A tyrosine on a helix of phosphoribosyl-ATP pyrophosphatase from Pyrodictiaceae is the landmark of the site studied here. Around it lie a cluster of acidic side chains, a second tyrosine and a loop carrying an arginine and a glycine. The binder is an antibody Fv, and its residues are always marked heavy or light, numbered sequentially along each chain. All structures and binding effects described here are computed, not measured.

Target sequence: MSTTLGFLDHLYKVVLDRIKNPRPGSYTATIAKQGLPFAVKKVLEESGELGIELLVGSRQRVVEEAADLLYHLLVALALKGVDVKDVAKELVKRHESRTR

Starting design: VH: EVQLVQSGAEVKKPGASVKVSCKASGYRFTKYYMHWVRQAPGQGLEWIGYIFLDLGQITYARKFQGRVTMTADTSTSTVYMELSSLRSEDTAVYYCARGSFFEPFVFDYWGQGTLVTVSS VL: DVQVTQSPSSLSASVGDRVTITCRSSQSLVDSSGYNGLSWYLHKPGKAPQLLIYEASIRASGVPDRFSGSGSGTDFTLTISSLQPEDFATYYCQQDYDGSITFGQGTKVEIK

A model of the two together, with the target as the first chain:
């Protein structure tokens, strides 16, 4: 399995499947069952926790909180029906318009 | 580094209760599942249940429903497992074990074990 | 609850041997995404269990290459390609398909 950011597309597809085919004890399915407002709450919480670690935490703590934030972002995007690839396309678009 | 440190051995009489602790360190305590698993002498591993504070979830294996209670103290990063109405067959080594929110039922770190002996 | 049964209950082998342990589930452990809810653990007397394999085939961090997992659905295999003296232990499979966790009865591997 890739350890690069290309893994995020794979992870997004796993998140979609866990939302669509929920299993008992699934963390993702539990968040999804509570709905988009709860998923948004988790994103905001994790972003605040990352902010604290960026200011006063170790490198490893920052990596852990960033991973937590990214995961919850994928869940929220999936619940809103936004593919992570569309986010990537927007970033590419901005980069290319800047380099013109 | 991740560590799970359990309370010391206990000797109990039938009908009593026992409360075993598991103190976690080296990670975000509330963001991981904490499971309890036991092994009676000469027997295999037996799952008891879990507590997960991030979502407020507690689940017990059917066999233990009604006799087990799991609680946590976030200020000390400690999980407790209390087993009541003890019988001789509850004699076992009790382990706490961690699962990530990503792989909740894959136990990547285990405590050292707590021997509970139930005898007359 | 889903039950898993290991075979054999015990075996004796020499250093360098290829060892195969099987785990059979009473019902399929694979979901629609291809996830197999099966893990393998190593357990030595006086020590905590150690995760070897999860999702049927993924080796846990720090686990030597000689350990491999295979199988899907109802039939799973743990293979030790070349048994080492430190590999004598009891091995357990574990299912997590339905949110209820069960372990196999264990396979004791003894070094001859």
């Amino acid at each position: 399995m890739s350890t690069t950011l290309g893994f995020l597309d794979h992870l997004y597809k796993v998140v979609l499947d866990r939302i669509k085919n929920p299993r008992p004890g699934s963390y993702t399915a539990t968040i999804a069952k509570q709905g988009l407002p709860f998923a948004v709450k988790k994103v905001l919480e994790e972003s605040g926790e990352l902010g604290i670690e960026l200011l006063v935490g170790s490198r490893q703590r920052v990596v852990e909180e960033a991973a937590d934030l990214l995961y919850h972002l994928l869940v929220a995007l999936a619940l809103k029906g936004v593919d992570v690839k569309d986010v990537a396309k927007e970033l590419v678009k901005r980069h290319e318009s800047r380099t013109r | 580094e991740v560590q799970l440190v359990q309370s010391g051995a206990e000797v109990k009489k039938p009908g009593a209760s026992v409360k075993v602790s598991c103190k976690a360190s080296g990670y975000r305590f509330t963001k991981y599942y904490m499971h309890w698993v036991r092994q009676a002498p000469g027997q295999g591993l037996e799952w008891i249940g879990y507590i997960f504070l991030d979502l407020g979830q507690i689940t017990y294996a059917r066999k233990f429903q009604g006799r087990v209670t799991m609680t946590a103290d976030t200020s000390t990063s400690t999980v407790y497992m209390e087993l009541s109405s003890l019988r001789s067959e509850d004699t076992a080594v009790y382990y706490c074990a961690r699962g990530s929110f990503f792989e909740p039922f894959v136990f990547d770190y285990w405590g050292q074990g707590t021997l509970v002996t139930v005898s007359s | 609850d889903v039950q898993v049964t290991q075979s054999p209950s015990s075996l004796s082998a020499s250093v360098g041997d290829r060892v195969t342990i099987t785990c059979r589930s009473s019902q399929s452990l694979v979901d629609s995404s291809g996830y197999n809810g099966l893990s393998w653990y190593l357990h030595k007397p006086g020590k905590a269990p150690q995760l070897l394999i999860y999702e049927a085939s993924i080796r846990a961090s720090g686990v030597p290459d000689r350990f491999s997992g295979s199988g899907s659905g109802t039939d799973f295999t743990l293979t030790i390609s070349s048994l080492q003296p430190e590999d004598f232990a009891t091995y357990y499979c574990q299912q997590d398909y339905d949110g209820s966790i069960t372990f196999g009865q264990g396979t004791k591997v003894e070094i001859k």

At the start, heavy Phe52, Leu55 and Phe101 gather around target Tyr27, and heavy Asp54 hydrogen bonds to it. Heavy Arg28 and Lys31 face the target's acidic cluster of Glu46, Glu49, Glu65 and Asp68, while light Asp31 pairs with target Arg23.

The first variant combines heavy F101E with light S32R, S33W and Y35L, and the result is a large loss of predicted affinity. Beforehand, heavy Phe101 in CDR-H3 rests against target Tyr27, Asp68 and Tyr71. In CDR-L1, light Ser32 hydrogen bonds to target Asn21 and light Ser33 lies against target Asp17. The variant cannot be placed reliably on the target, so its new contacts are unknown. A carboxylate beside target Asp68 would plausibly be repelled, but any of the replacements may contribute. The starting sequence remains the working design.

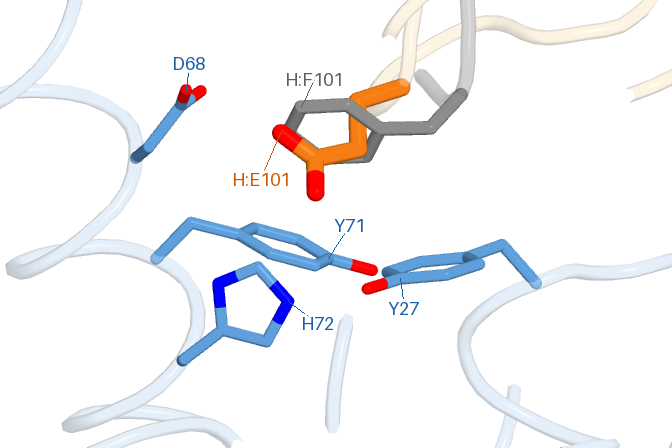
Heavy F101E beside target Tyr27, Asp68, Tyr71 and His72, with the old side chain gray, the new one orange and target residues blue. Each close-up shows one of several predicted models, with close polar atoms joined by dashes; the text goes by what most predictions agree on, which may be fewer bonds.

Heavy F52M, applied to the working design, yields a binder predicted to be tighter. This CDR-H2 position leans on target Tyr27 as either phenylalanine or methionine, so the differences lie with its neighbours. Heavy Tyr33 gains a hydrogen bond to the backbone of target Tyr27, and heavy Asp54 settles against the same residue, although heavy Phe102 loses a backbone hydrogen bond to target Arg18. A flexible side chain may let the surrounding residues close in better than a rigid ring does. The replacement is carried forward.

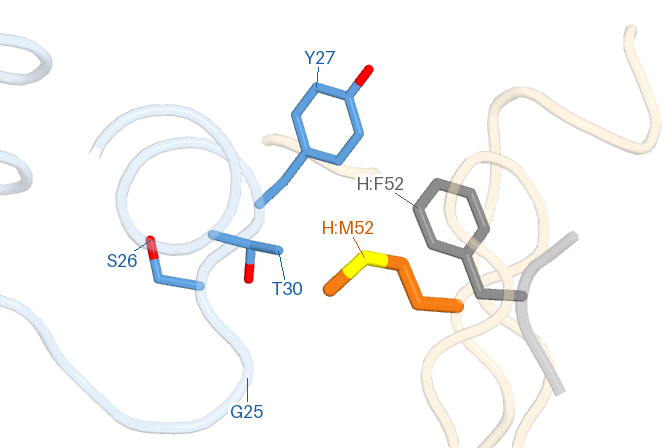
Heavy F52M with target Gly25, Ser26, Tyr27 and Thr30.

Next comes light Y97L, which is expected to bind about as strongly as the working design. Tyrosine and leucine both merely graze target Arg23 from this CDR-L3 position, so the ring probably has little to contribute. The working design stays as it is.

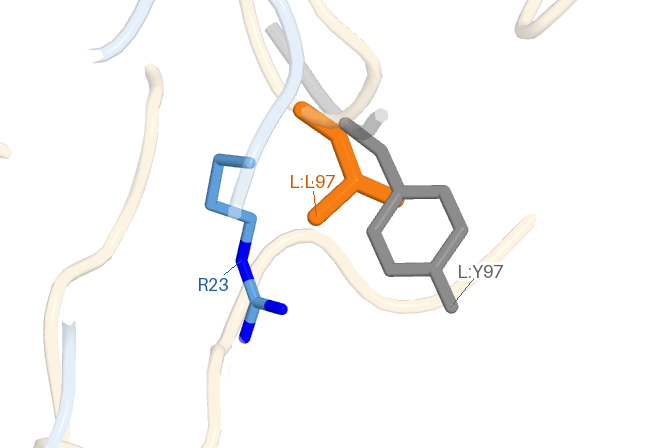
Light Y97L near target Arg23.

With heavy F102L and light S33A, Y97L and D98T in place, the binder is predicted to outbind the working design. Heavy Phe102 touches target Leu11, Val14 and Tyr71, whereas leucine keeps only Tyr71, and the adjacent heavy Phe101 now reaches target His72. Light Ala33 stays against target Asp17 and adds a backbone hydrogen bond to it. The two CDR-L3 positions remain peripheral. Smaller side chains may help CDR-H3 and CDR-L1 seat themselves, though no single replacement can take the credit. All four are kept.

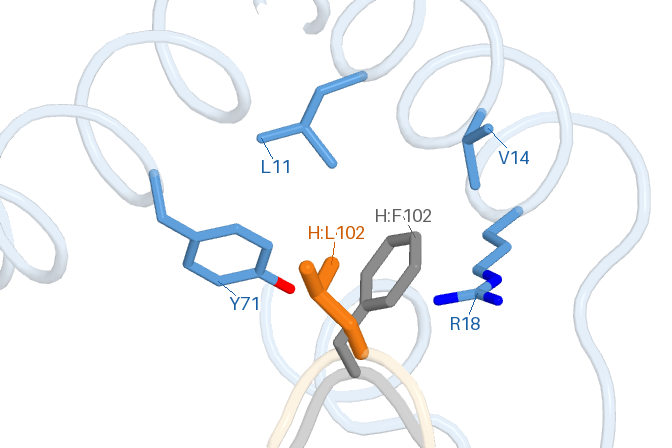
Heavy F102L among target Leu11, Val14, Arg18 and Tyr71.

The computed outcome of heavy Y33M with heavy L102F is a less stable complex. Heavy Tyr33 in CDR-H1 hydrogen bonds to the backbone of target Gly25 and Tyr27 and lies against the latter. Methionine has no hydroxyl for those bonds and only brushes Gly25. Meanwhile the restored heavy Phe102 finds no lasting partner, where leucine had target Tyr71. Either loss could explain the result, and neither replacement is kept.

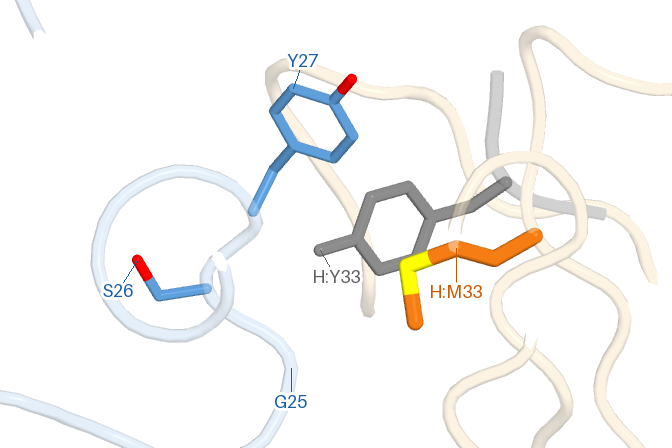
Heavy Y33M alongside target Gly25, Ser26 and Tyr27.

In the modelled complex, the variant with heavy R28T and Y50F and light A33V and I58V binds far less favorably than the working design. Heavy Arg28 forms salt bridges with target Glu49 and Glu65. Threonine exchanges these for a hydrogen bond to target Arg61, removing a close pairing of like charges at what may be too high a price. Heavy Phe50 and light Val33 gain packing on target Gly25 and Val14 respectively, and light position 58 loses a marginal contact. The missing salt bridges are a likely cause, though not an isolated one, and the variant is set aside.

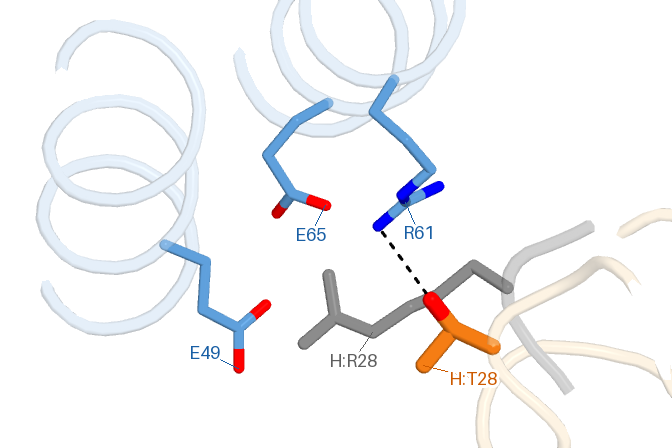
Heavy R28T facing target Glu49, Arg61 and Glu65.

Pairing heavy S100N with light N36Q brings a gain in predicted affinity. Neither position makes a lasting contact with the target, before or after. Elsewhere, heavy Lys31 gains a salt bridge with target Asp68, while some packing on target Glu49 and His72 is lost. An indirect effect on loop shape is possible, but the contacts do not settle the matter. Both replacements join the working design.

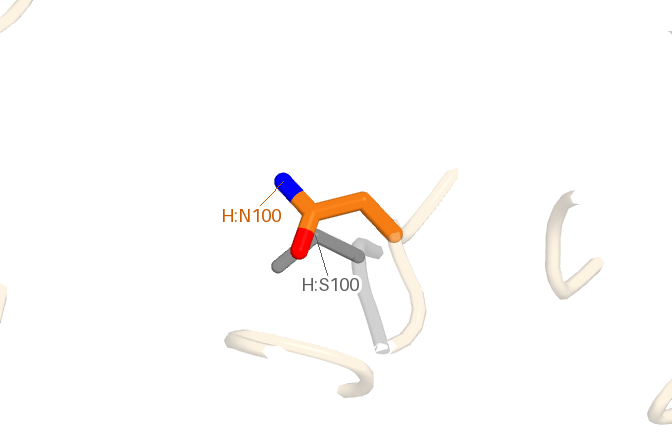
Heavy S100N, with no target residue near enough to be drawn.

Heavy Y33Q and F101W, applied together, yield a much looser binder in the prediction. Heavy Gln33 still hydrogen bonds to the backbone of target Gly25, but gives up both the bond and the packing at target Tyr27. Heavy Trp101 keeps the phenylalanine's partners, target Tyr27 and Tyr71, and adds Asp68. The weakened hold on Tyr27 may be responsible, or the larger ring may shift the binder, since light Ala33 also loses its backbone bond to target Asp17. The working design is unchanged.

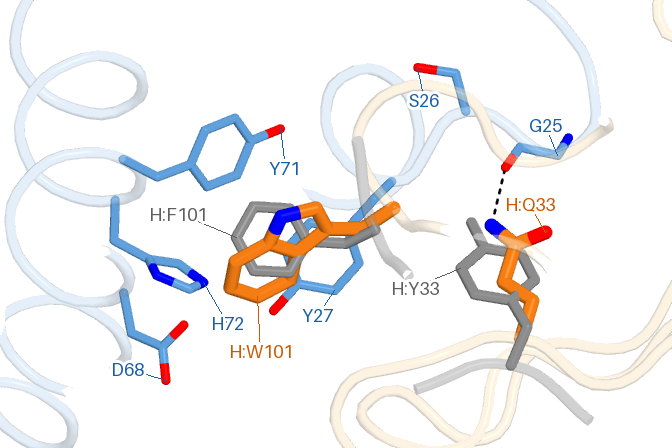
Heavy F101W and Y33Q with target Gly25, Tyr27, Asp68 and Tyr71.

Now consider heavy M52D with light S32N, I58L and L97Q. This binder is expected to bind more weakly than the working design. Heavy Met52 rests on target Tyr27 and Thr30, whereas aspartate scarcely reaches Tyr27. Light Ser32 by now hydrogen bonds to target Asp17, and with asparagine both that bond and the one from light Ala33 disappear. Light Leu58 picks up target Met1, and light Gln97 stays peripheral. The cost could lie in either chain, and nothing is carried forward.

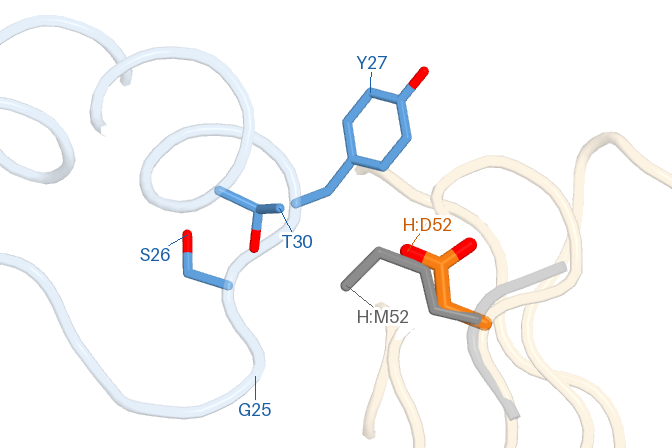
Heavy M52D near target Gly25, Ser26, Tyr27 and Thr30.

With light G37V in place, the binder appears to match the working design in computed affinity. Glycine at this CDR-L1 position has no steady partner, and valine only skims target Arg23. New hydrogen bonds appear from heavy Tyr50 to the backbone of target Gly25 and from light Tyr35 to target His10, a reminder that extra contacts need not mean a better prediction. Valine seems tolerated, but is not adopted here.

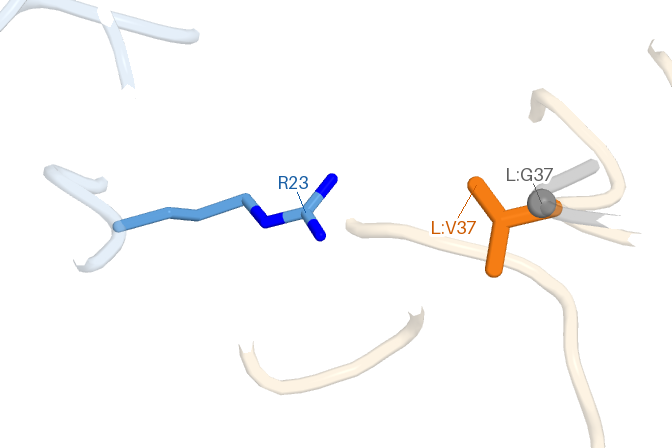
Light G37V near target Arg23.

The predicted effect of heavy F101V with light S32G is to destabilize the complex. Heavy Phe101 spans target Tyr27 and Tyr71, while the shorter valine reaches only Tyr27. Light Gly32 lacks the serine hydroxyl and loses the hydrogen bond to target Asp17. The salt bridge between heavy Lys31 and target Asp68 goes as well. Both replacements plausibly remove something useful, and both are dropped.

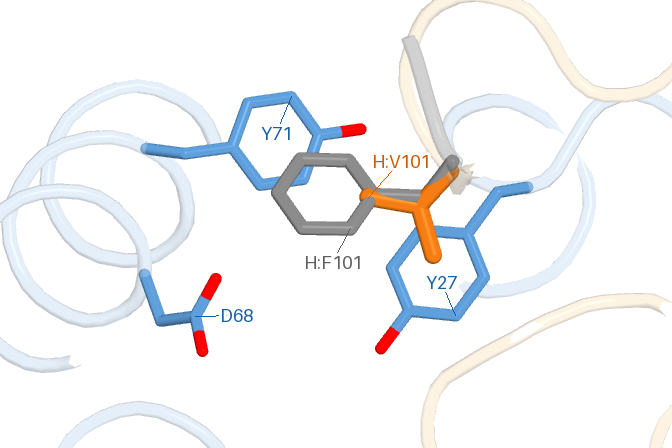
Heavy F101V with target Tyr27, Asp68 and Tyr71.

Modelled with the target, the variant carrying heavy K31R and light S32F binds far less favorably than the working design. Heavy Lys31 pairs with target Glu46, Glu49 and Asp68. Arginine keeps Glu46 and Asp68 and hydrogen bonds to target Tyr27, but loses Glu49 and brings its charge close to target Lys42. Light Phe32 lies against target Asp17 and Asn21 without the serine's hydrogen bond, and light Ala33 loses its bond too. Charge repulsion, or covering a carboxylate with a nonpolar ring, could account for the loss. The variant is not retained.

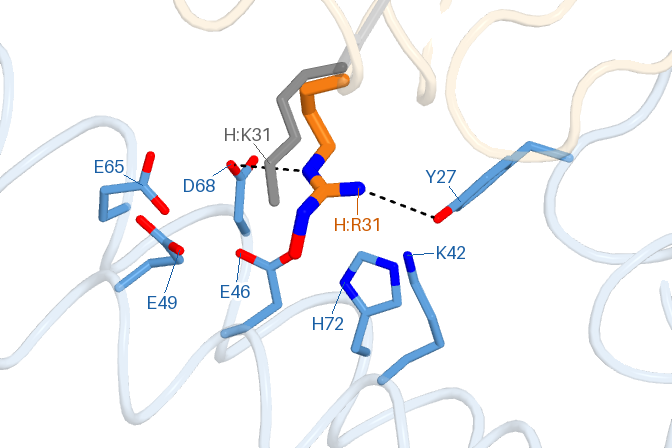
Heavy K31R among target Tyr27, Lys42, Glu46, Glu49, Glu65 and Asp68.

Combining heavy M52D and F107L with light Y35I and G37V brings a gain in predicted affinity. Light Tyr35 hardly meets target Arg18, whereas isoleucine nestles against target Val14, a good match of aliphatic side chains. Heavy Asp52 again gives up the methionine's packing, heavy position 107 stays off the target, and light Val37 skims target Arg23. Elsewhere, heavy Gln57 meets target Gly25 and heavy Phe101 regains target His72. The new hydrophobic contact is an attractive explanation, but it is not tested alone. Notice that heavy M52D has now accompanied both a loss and a gain, so its own effect is unresolved. All four replacements enter the working design.

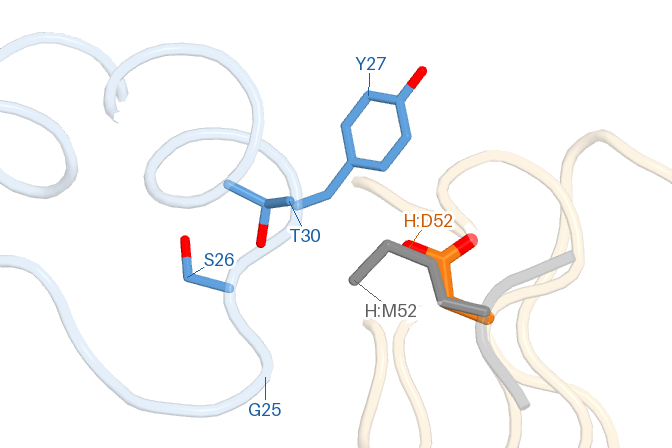
Heavy M52D beside target Gly25, Ser26, Tyr27 and Thr30.

Heavy L55F and light V37F, applied to this design, yield a binder predicted to be much looser. Heavy Leu55 fits against target Tyr27, Thr30 and Phe38, and phenylalanine adds target Ile31 to these. Light Phe37 presses on target Arg23, which valine only approached. Yet heavy Gln57 loses target Gly25 and its hydrogen bond to target Thr30, and heavy Phe101 loses target His72. The added bulk may push other parts of the interface out of place. Neither replacement is kept.

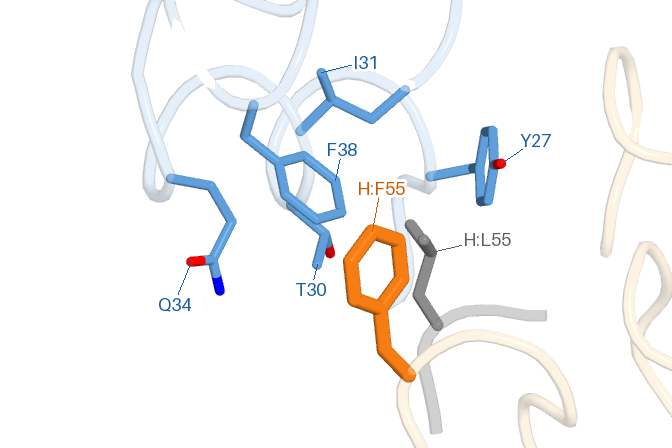
Heavy L55F with target Tyr27, Thr30, Ile31, Gln34 and Phe38.

Take heavy L102P together with light D31S. This binder is expected to bind far more weakly than the working design. Beforehand, heavy Leu102 touches target Tyr71, and light Asp31 forms salt bridges with target Arg18 and Arg23. No dependable structure of the new complex emerges, so the explanation rests on chemistry: serine cannot supply the negative charge, and proline may distort CDR-H3. The working design stands.

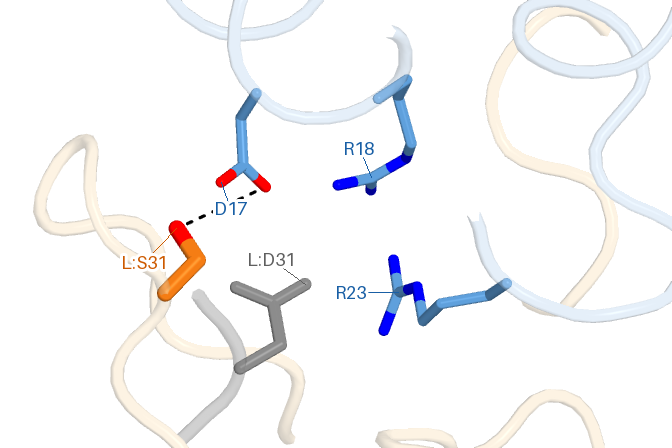
Light D31S near target Asp17, Arg18 and Arg23.

The best design overall is therefore the one carrying heavy F52D, S100N, F102L and F107L and light S33A, Y35I, N36Q, G37V, Y97L and D98T relative to the start. It is predicted to bind far better than the starting design, with moderate confidence in the modelled interface.

Final design: VH: EVQLVQSGAEVKKPGASVKVSCKASGYRFTKYYMHWVRQAPGQGLEWIGYIDLDLGQITYARKFQGRVTMTADTSTSTVYMELSSLRSEDTAVYYCARGNFLEPFVLDYWGQGTLVTVSS VL: DVQVTQSPSSLSASVGDRVTITCRSSQSLVDSAGIQVLSWYLHKPGKAPQLLIYEASIRASGVPDRFSGSGSGTDFTLTISSLQPEDFATYYCQQDLTGSITFGQGTKVEIK

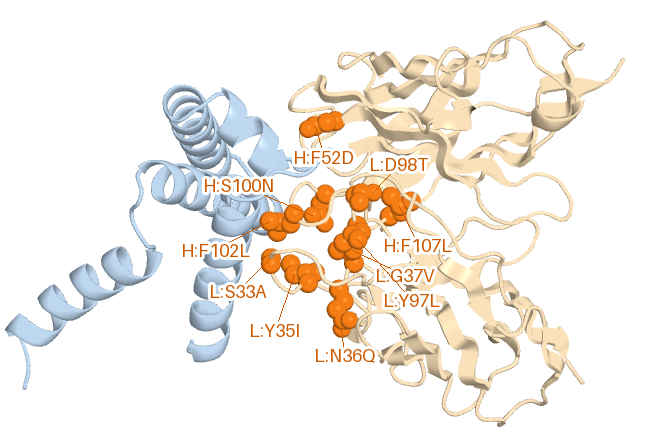
The whole final complex, with the target pale blue, the binder pale orange and side chains that differ from the start as orange spheres.

The predictions favor a binder that surrounds target Tyr27 without crowding it. That means a tyrosine at heavy 33 to hydrogen bond to the target backbone, an aspartate at heavy 54 to engage target Tyr27 and Lys42, a leucine at heavy 55, and a phenylalanine at heavy 101 to reach across to target Tyr71. Heavy 52 needs no ring, and methionine there outperforms phenylalanine. They also favor matched charges, with heavy Arg28 and Lys31 at the acidic cluster and light Asp31 at target Arg18 and Arg23. Small residues, light Ser32 and Ala33, suit target Asp17, while medium aliphatic ones, light Ile35 and heavy Leu102, suit target Val14 and Tyr71 respectively.

The predictions disfavor variants that remove those charges, swap heavy Lys31 for arginine, replace heavy Tyr33 or Phe101, put proline at heavy 102, or add large rings at heavy 55 or light 32, 33 and 37. Because most replacements come in groups, these preferences describe combinations more securely than individual residues.